An acidic patch lying beside exposed nonpolar side chains poses a double problem for a binder, which must cover the greasy surface without stripping nearby charges of water and leaving them unpaired. The site on this target, a putative restriction endonuclease domain-containing protein, spread such a mixture over helices, strands and loops. A 79-residue minibinder met it mainly with a beta sheet.

Target sequence: MNVRAIIEKAGLPRRGFTVKEVERMSEVGLLRAEERVELIGGELIPMNPKGSRHETLKLEIMLRWGRQHPADTVFIPETTFRLSDDTFLEPDFLVFRRSVAIRDLRSGLALLAVEISDSSLGFDLGPKALIYAHFGIRELWVIDATTNTIHVHREPVDGRYASITPWSADDLVVPAFAPAEFALRLADLDLDLDDGSG

Starting binder sequence: GLYYVVEMVFFRADTLKELREKIKEWVKSKGLELLDSLEKPPPHRMRDENGDPYILLTWIYKRKGKWYALAQIFKYVED

Co-folded model of the target and the binder:
């Protein structure tokens, strides 16, 4: 049992961090640029390195959405999504209206959040989806990079999504609140990994 | 201050050098002056003819022998 487990077993209160405190840590260099973290209920949660399937999906979605999107709506990869004074996430993509300033982007202004998962699917479909629902994010896609399945989450009610629908790679998945130009059919993407072409 | 996405463009090229040149040409075509080298990590500072500040974010990657970039121009507005 390590020291963290001893403290957990003792039930001692822990002082959480705020978003402002974490932003200050980054500004002064206490968090290095390569230290990617999320803040969940005041707890700093390190983000794991991403695998080839995750990175390939992310790149191919960026290629698709970057070529064709409506003029009034944009997406941004890997941005800080501030949900409360003690919680921010870094989804793989956020979609929002162009008129929204990045620092003003809040739960009600996000049209679609996308999480790509390869080794963390249980967390992304479980606790993380509950966090998104708790903050009222109207539509969340959790993309399983191992099966190329999109789990579409809609209707956050009482801290849970009332609608969760898996779609296969051959299905055209159309967002309910973002423009149809953000629709994806994963089978249309070139998801072959690069390692064989060297 | 506050940043707004004013434009987003996608680039493809055979080499990284060619990709960066396309980005520079695009920035110039928007009336913006790049203040930082594209060889440095983003964000890259820019300004327009009035001196108003902008930034450029780029995601550059190589896939199957080709180079790609998503490039986004943000306008900075004092709050």
């Amino acid at each position: 049992m390590n020291v963290r487990a001893i403290i957990e077993k003792a039930g001692l209160p822990r002082r959480g961090f705020t978003v402002k405190e974490v932003e200050r840590m980054s500004e002064v260099g206490l968090l290095r640029a390569e230290e990617r973290v999320e803040l969940i209920g005041g707890e700093l949660i390190p983000m794991n390195p991403k695998g080839s399937r995750h990175e390939t999906l992310k790149l191919e979605i960026m290629l698709r959405w970057g070529r064709q999107h409506p003029a009034d709506t944009v997406f941004i990869p890997e941005t800080t999504f501030r949900l409360s004074d003690d919680t921010f996430l870094e989804p793989d993509f956020l979609v929002f209206r162009r008129s929204v300033a990045i620092r003003d982007l809040r739960s009600g202004l996000a049209l679609l959040a996308v999480e790509i998962s390869d080794s963390s699917l249980g967390f992304d479909l479980g606790p993380k989806a509950l966090i998104y629902a708790h903050f009222g994010i109207r539509e969340l896609w959790v993309i399983d990079a191992t099966t190329n399945t999109i789990h579409v989450h809609r209707e956050p009610v009482d801290g849970r999504y009332a609608s969760i629908t898996p779609w296969s790679a051959d299905d055209l998945v159309v967002p309910a609140f973002a423009p149809a130009e953000f629709a994806l059919r994963l089978a249309d993407l070139d998801l072959d990994l690069d390692d064989g072409s060297g | 201050g506050l940043y707004y996405v004013v434009e987003m463009v996608f680039f493809r090229a055979d080499t990284l050098k060619e990709l960066r040149e396309k980005i520079k040409e695009w920035v110039k075509s928007k009336g913006l002056e790049l203040l930082d080298s594209l060889e440095k990590p983003p964000p890259h500072r820019m300004r327009d003819e009035n001196g108003d500040p902008y930034i450029l974010l780029t995601w550059i990657y190589k896939r199957k022998g080709k180079w790609y970039a998503l490039a986004q121009i943000f306008k900075y507005v004092e709050d």

All structures and outcomes described here were predicted by a model and have not been verified by measurement. Each candidate was made from the working design, the best up to that point, and compared with it.

## Candidate 1: position 72

With Q to D at position 72 in place, predicted binding was about the same as for the working design. The binder's Q72, on strand 4, had donated a hydrogen bond to the backbone of target F75, whereas the shorter aspartate only grazed target F75 and I76. A salt bridge from binder R63 to target D194 also disappeared. Neither interaction seemed essential, and the swap was not kept.

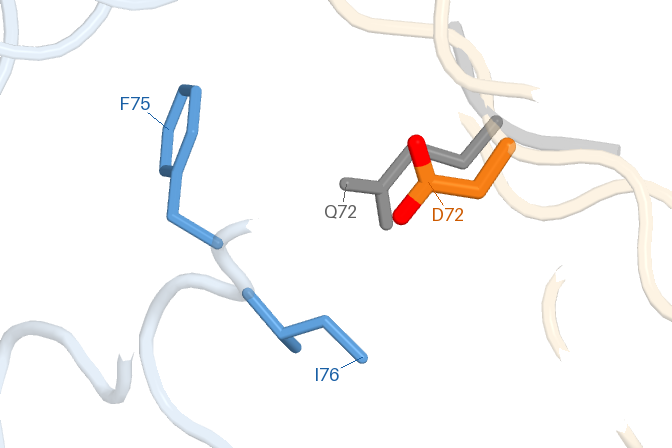
Q to D at position 72, with the old side chain in gray, the new one in orange, and target F75 and I76 in blue. Here and below, any dashes link polar atoms that lie close in one sampled model; some don't hold up in repeat predictions, and the text doesn't count them.

## Candidate 2: position 7

The next swap was E to W at position 7. It did not appreciably change modelled binding. Glutamate at this strand 1 position had merely brushed target R98, and the much larger tryptophan did no more. Binder F10 shifted from target R67 to G66, and the working design retained E7.

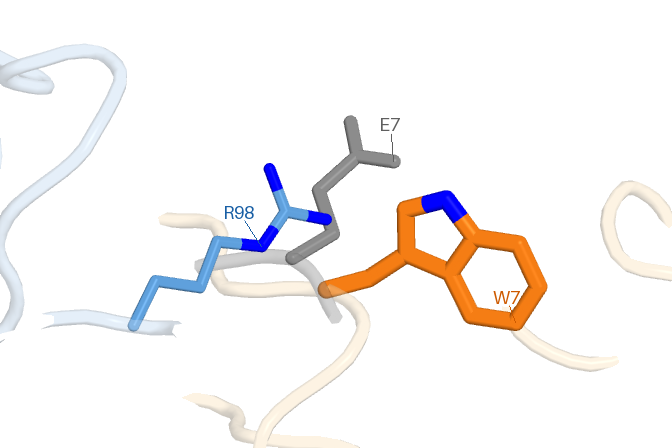
E to W at position 7, beside target R98.

## Candidate 3: positions 2 and 5

Swapping L to F at position 2 and V to G at position 5 left an equally good binder in the prediction. The phenylalanine reached beyond target A101 to R103 and D104, while glycine gave up the valine's packing against target V74. Among other adjustments, binder M8 gained a backbone hydrogen bond to target H69. Gains and losses may have cancelled, or all may have been small. Neither swap was carried forward.

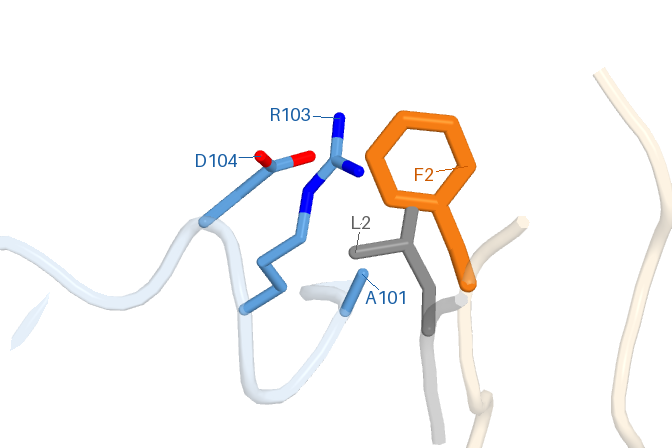
L to F at position 2, with target A101, R103 and D104.

## Candidate 4: positions 61 and 64

For the candidate with Y to V at position 61 and K to N at position 64, predicted affinity fell sharply. Binder Y61 had lain against L59, M62 and L63 of a target helix, and binder K64 had formed a salt bridge with target D190. The model could not place the altered binder reliably. Lost nonpolar bulk and lost positive charge were both plausible causes, but could not be separated, and the pair was set aside.

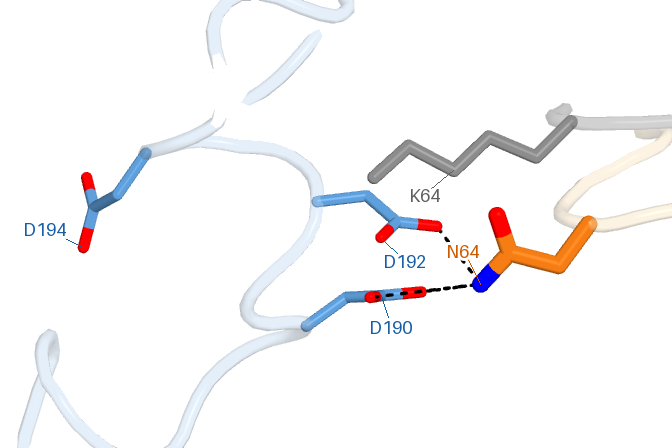
K to N at position 64, with target D190, D192 and D194.

## Candidate 5: position 63

R to F at position 63, applied to the working design, yielded a binder predicted to be looser. The arginine had formed salt bridges with target E60, D190 and D194, and hydrogen bonds to the backbone of D190 and D192. No dependable bound structure emerged for the candidate, though a phenyl ring could have supplied neither the charge nor the hydrogen bond donors. The binder kept R63.

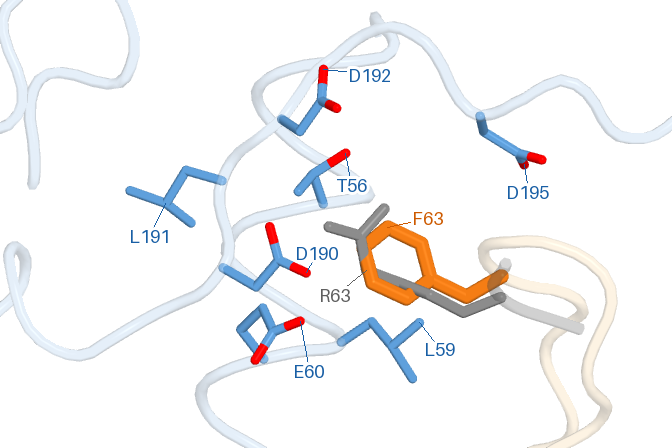
R to F at position 63, among target residues including L59, E60, D190 and D192.

## Candidate 6: positions 63 and 70

With R to M at position 63 and L to I at position 70 in place, computed binding was far weaker, and the binder's placement was uncertain. Methionine removed the charge facing the acidic patch. Isoleucine, which branches closer to the backbone, may also have fitted poorly where leucine had rested on target F75 and P77, although it was never tested alone. Both swaps were dropped.

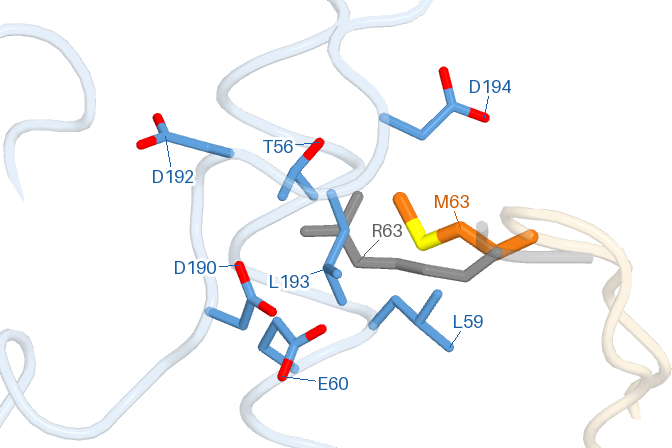
R to M at position 63, among target residues including E60, D190, D192 and D194.

## Candidate 7: position 7

Next came E to A at position 7. It made no real difference to predicted binding and was not adopted. Like glutamate, alanine made only glancing contact with target R98. Acidic, bulky and small side chains had now fared alike, suggesting that this position contributed little to recognition.

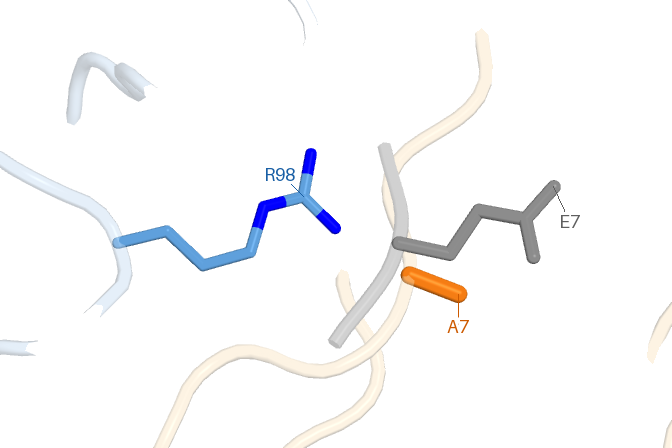
E to A at position 7, beside target R98.

## Candidate 8: position 2

Swapping L to I at position 2 left a binder expected to hold the target equally well. Isoleucine preserved the contact with target A101 and added one with R103. The added contact brought no evident benefit, so the binder's L2 stayed.

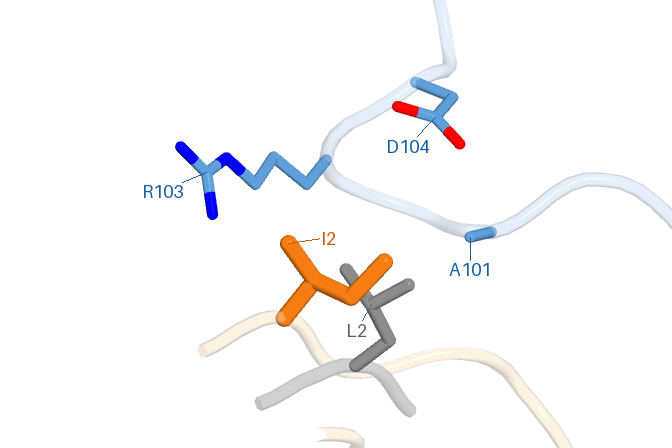
L to I at position 2, with target A101, R103 and D104.

## Candidate 9: position 59

For the candidate with W to V at position 59, modelled affinity fell. The tryptophan, on binder strand 3, had covered I76 and P77 of a target strand, whereas valine lost those contacts and met target M62 instead. A broad aromatic ring stacks well against proline and aliphatic groups, and valine was probably too short to shield that surface. The binder retained W59.

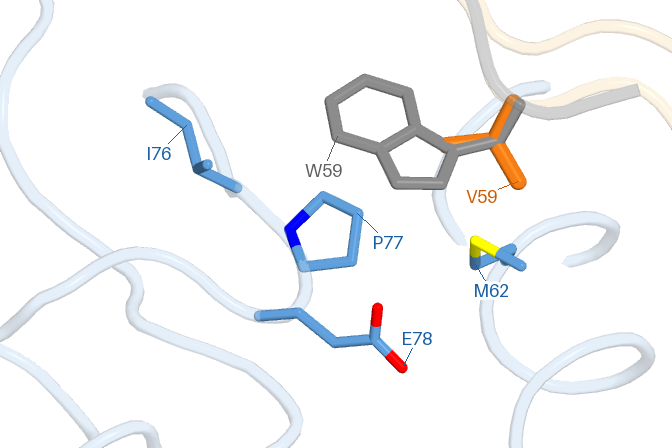
W to V at position 59, with target M62, I76, P77 and E78.

## Candidate 10: position 2

L to W at position 2 yielded a binder predicted to be equivalent to the working design. Like phenylalanine, tryptophan extended the contact from target A101 to R103 and D104, and binder R63 again lost its salt bridge with target D194. Laying a ring against charged, probably well-hydrated residues may have offered little hydrophobic gain. The working design was unchanged.

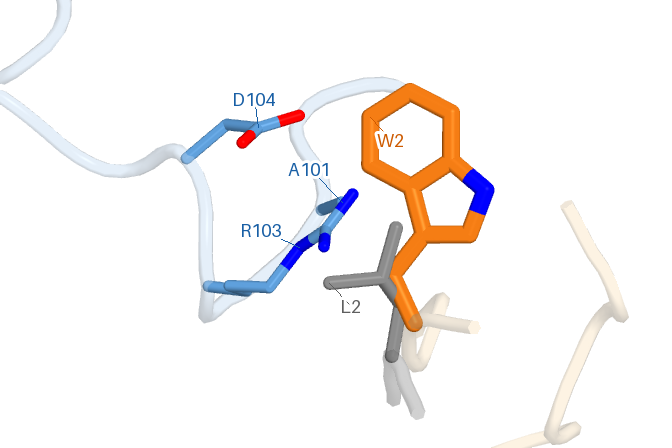
L to W at position 2, with target A101, R103 and D104.

## Candidate 11: position 74

With F to W at position 74 in place, predicted binding was far stronger than for the working design. Both rings sat against target I76 and I102, so the partners had not changed, but the larger indole probably filled the space by these isoleucines more completely. Binder V5 also gained contact with target I76, and binder F10 with target G66. This candidate became the working design.

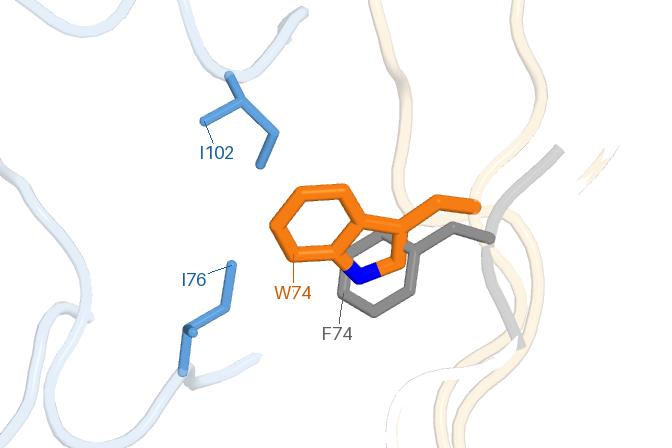
F to W at position 74, with target I76 and I102.

## Candidate 12: position 4

The following swap was Y to F at position 4. It left computed binding essentially unchanged. Either ring lay along the target loop of S99, V100 and A101, which suggested that the hydroxyl was dispensable. Binder V5 lost its contact with target I76 at no apparent cost, and the working design kept Y4.

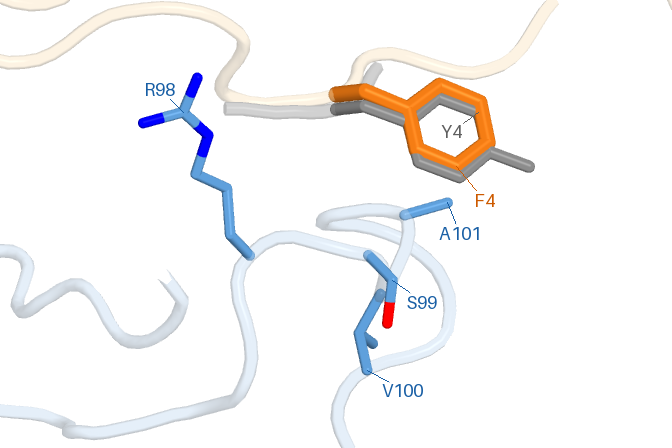
Y to F at position 4, with target R98, S99, V100 and A101.

## Candidate 13: position 10

Swapping F to T at position 10 left a much stronger binder in the prediction. Phenylalanine had pressed against L63, G66 and R67 of the target helix, and threonine touched only L63 and G66. Meanwhile binder Y68 gained packing with target L59, and binder R63 with target D190. The smaller side chain may have let the sheet settle more snugly against the helix. T10 joined W74 in the working design.

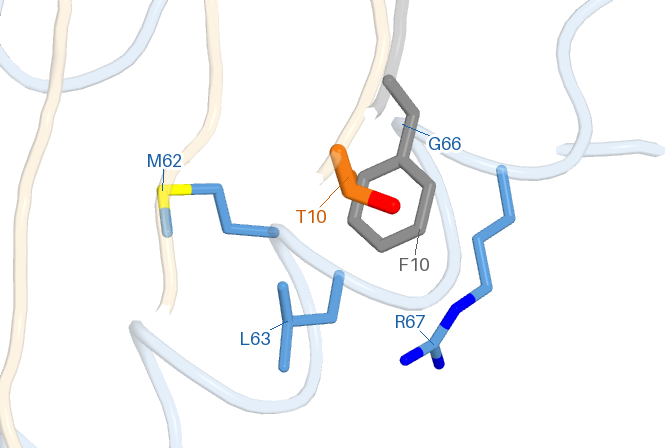
F to T at position 10, with target M62, L63, G66 and R67.

## Candidate 14: position 5

For the candidate with V to A at position 5, predicted affinity stayed level. The valine by then touched target V74, I76 and I102, of which alanine reached only V74. Binder W74 picked up a contact with target F96, perhaps offsetting the loss. The swap was not retained.

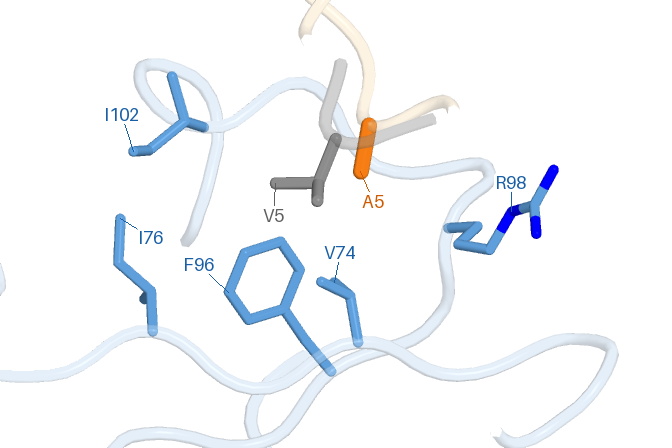
V to A at position 5, with target V74, I76, F96, R98 and I102.

## Candidate 15: position 63

R to E at position 63 yielded a looser binder in the model. Glutamate still touched target L59 and made a hydrogen bond to target T56, but the salt bridges to target E60 and D190 were gone, as were arginine's hydrogen bonds to the loop backbone. A new hydrogen bond from binder K64 to the backbone of target D192 evidently did not compensate. As with the neutral replacements, the result suggested that this patch needed a positive partner, and binder R63 remained.

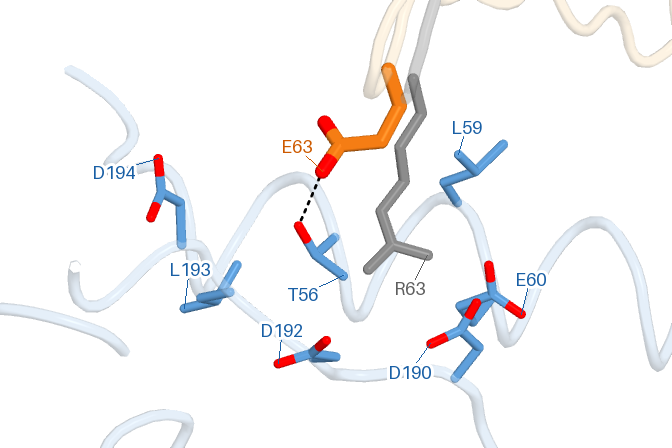
R to E at position 63, among target residues including T56, L59, E60, D190 and D192.

## Candidate 16: positions 9 and 61

With V to A at position 9 and Y to M at position 61 in place, predicted binding was stronger. Position 9 had no persistent contact with the target before or after. At position 61, tyrosine had lain against target K58, L59 and M62, whereas methionine met E55 and L59. Its flexible chain may have followed the helix more comfortably, but an indirect effect of the alanine could not be excluded. Both swaps were carried forward.

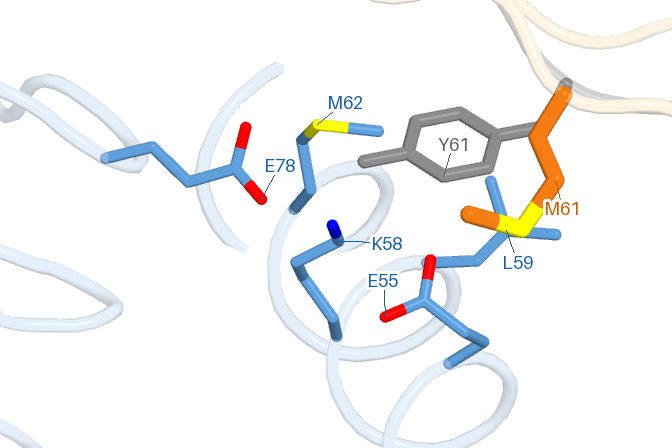
Y to M at position 61, with target E55, K58, L59, M62 and E78.

## The design and its site

Candidate 16 was the best overall. It combined V to A at position 9, F to T at position 10, Y to M at position 61 and F to W at position 74. It was predicted to bind far better than the start, and its interface was modelled with confidence.

Final binder sequence: GLYYVVEMATFRADTLKELREKIKEWVKSKGLELLDSLEKPPPHRMRDENGDPYILLTWIMKRKGKWYALAQIWKYVED

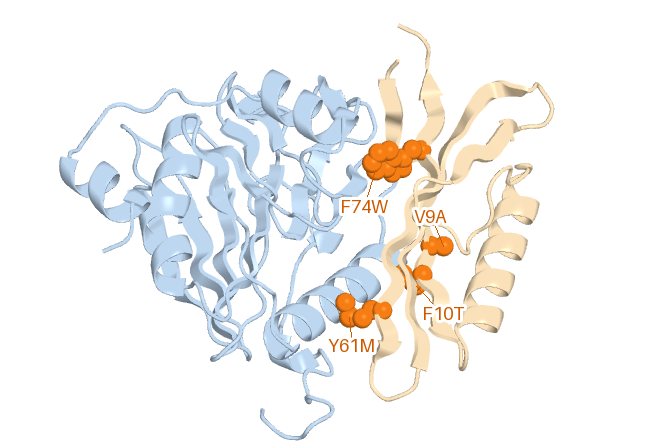
The final complex, with the target in pale blue, the binder in pale orange, and side chains that differ from the start as orange spheres.

The predictions favored large aromatic side chains over the target's nonpolar surface, with binder W59 on target I76 and P77 and binder W74 on target I76 and I102. Along the target helix they favored small threonine over phenylalanine at binder position 10, and methionine at 61 when accompanied by alanine at 9. At the acidic patch around target E60 and D190, they favored arginine at binder position 63. Binder K64 supplied a further salt bridge and binder L70 further nonpolar packing, though neither was varied alone.

The changes to avoid, on these predictions, were removing or reversing the charge at binder position 63, shrinking 59, placing a bulky ring at 10, and pairing valine at 61 with asparagine at 64. Binder positions 2, 4, 5, 7 and 72 tolerated the swaps tried, but gained nothing from them.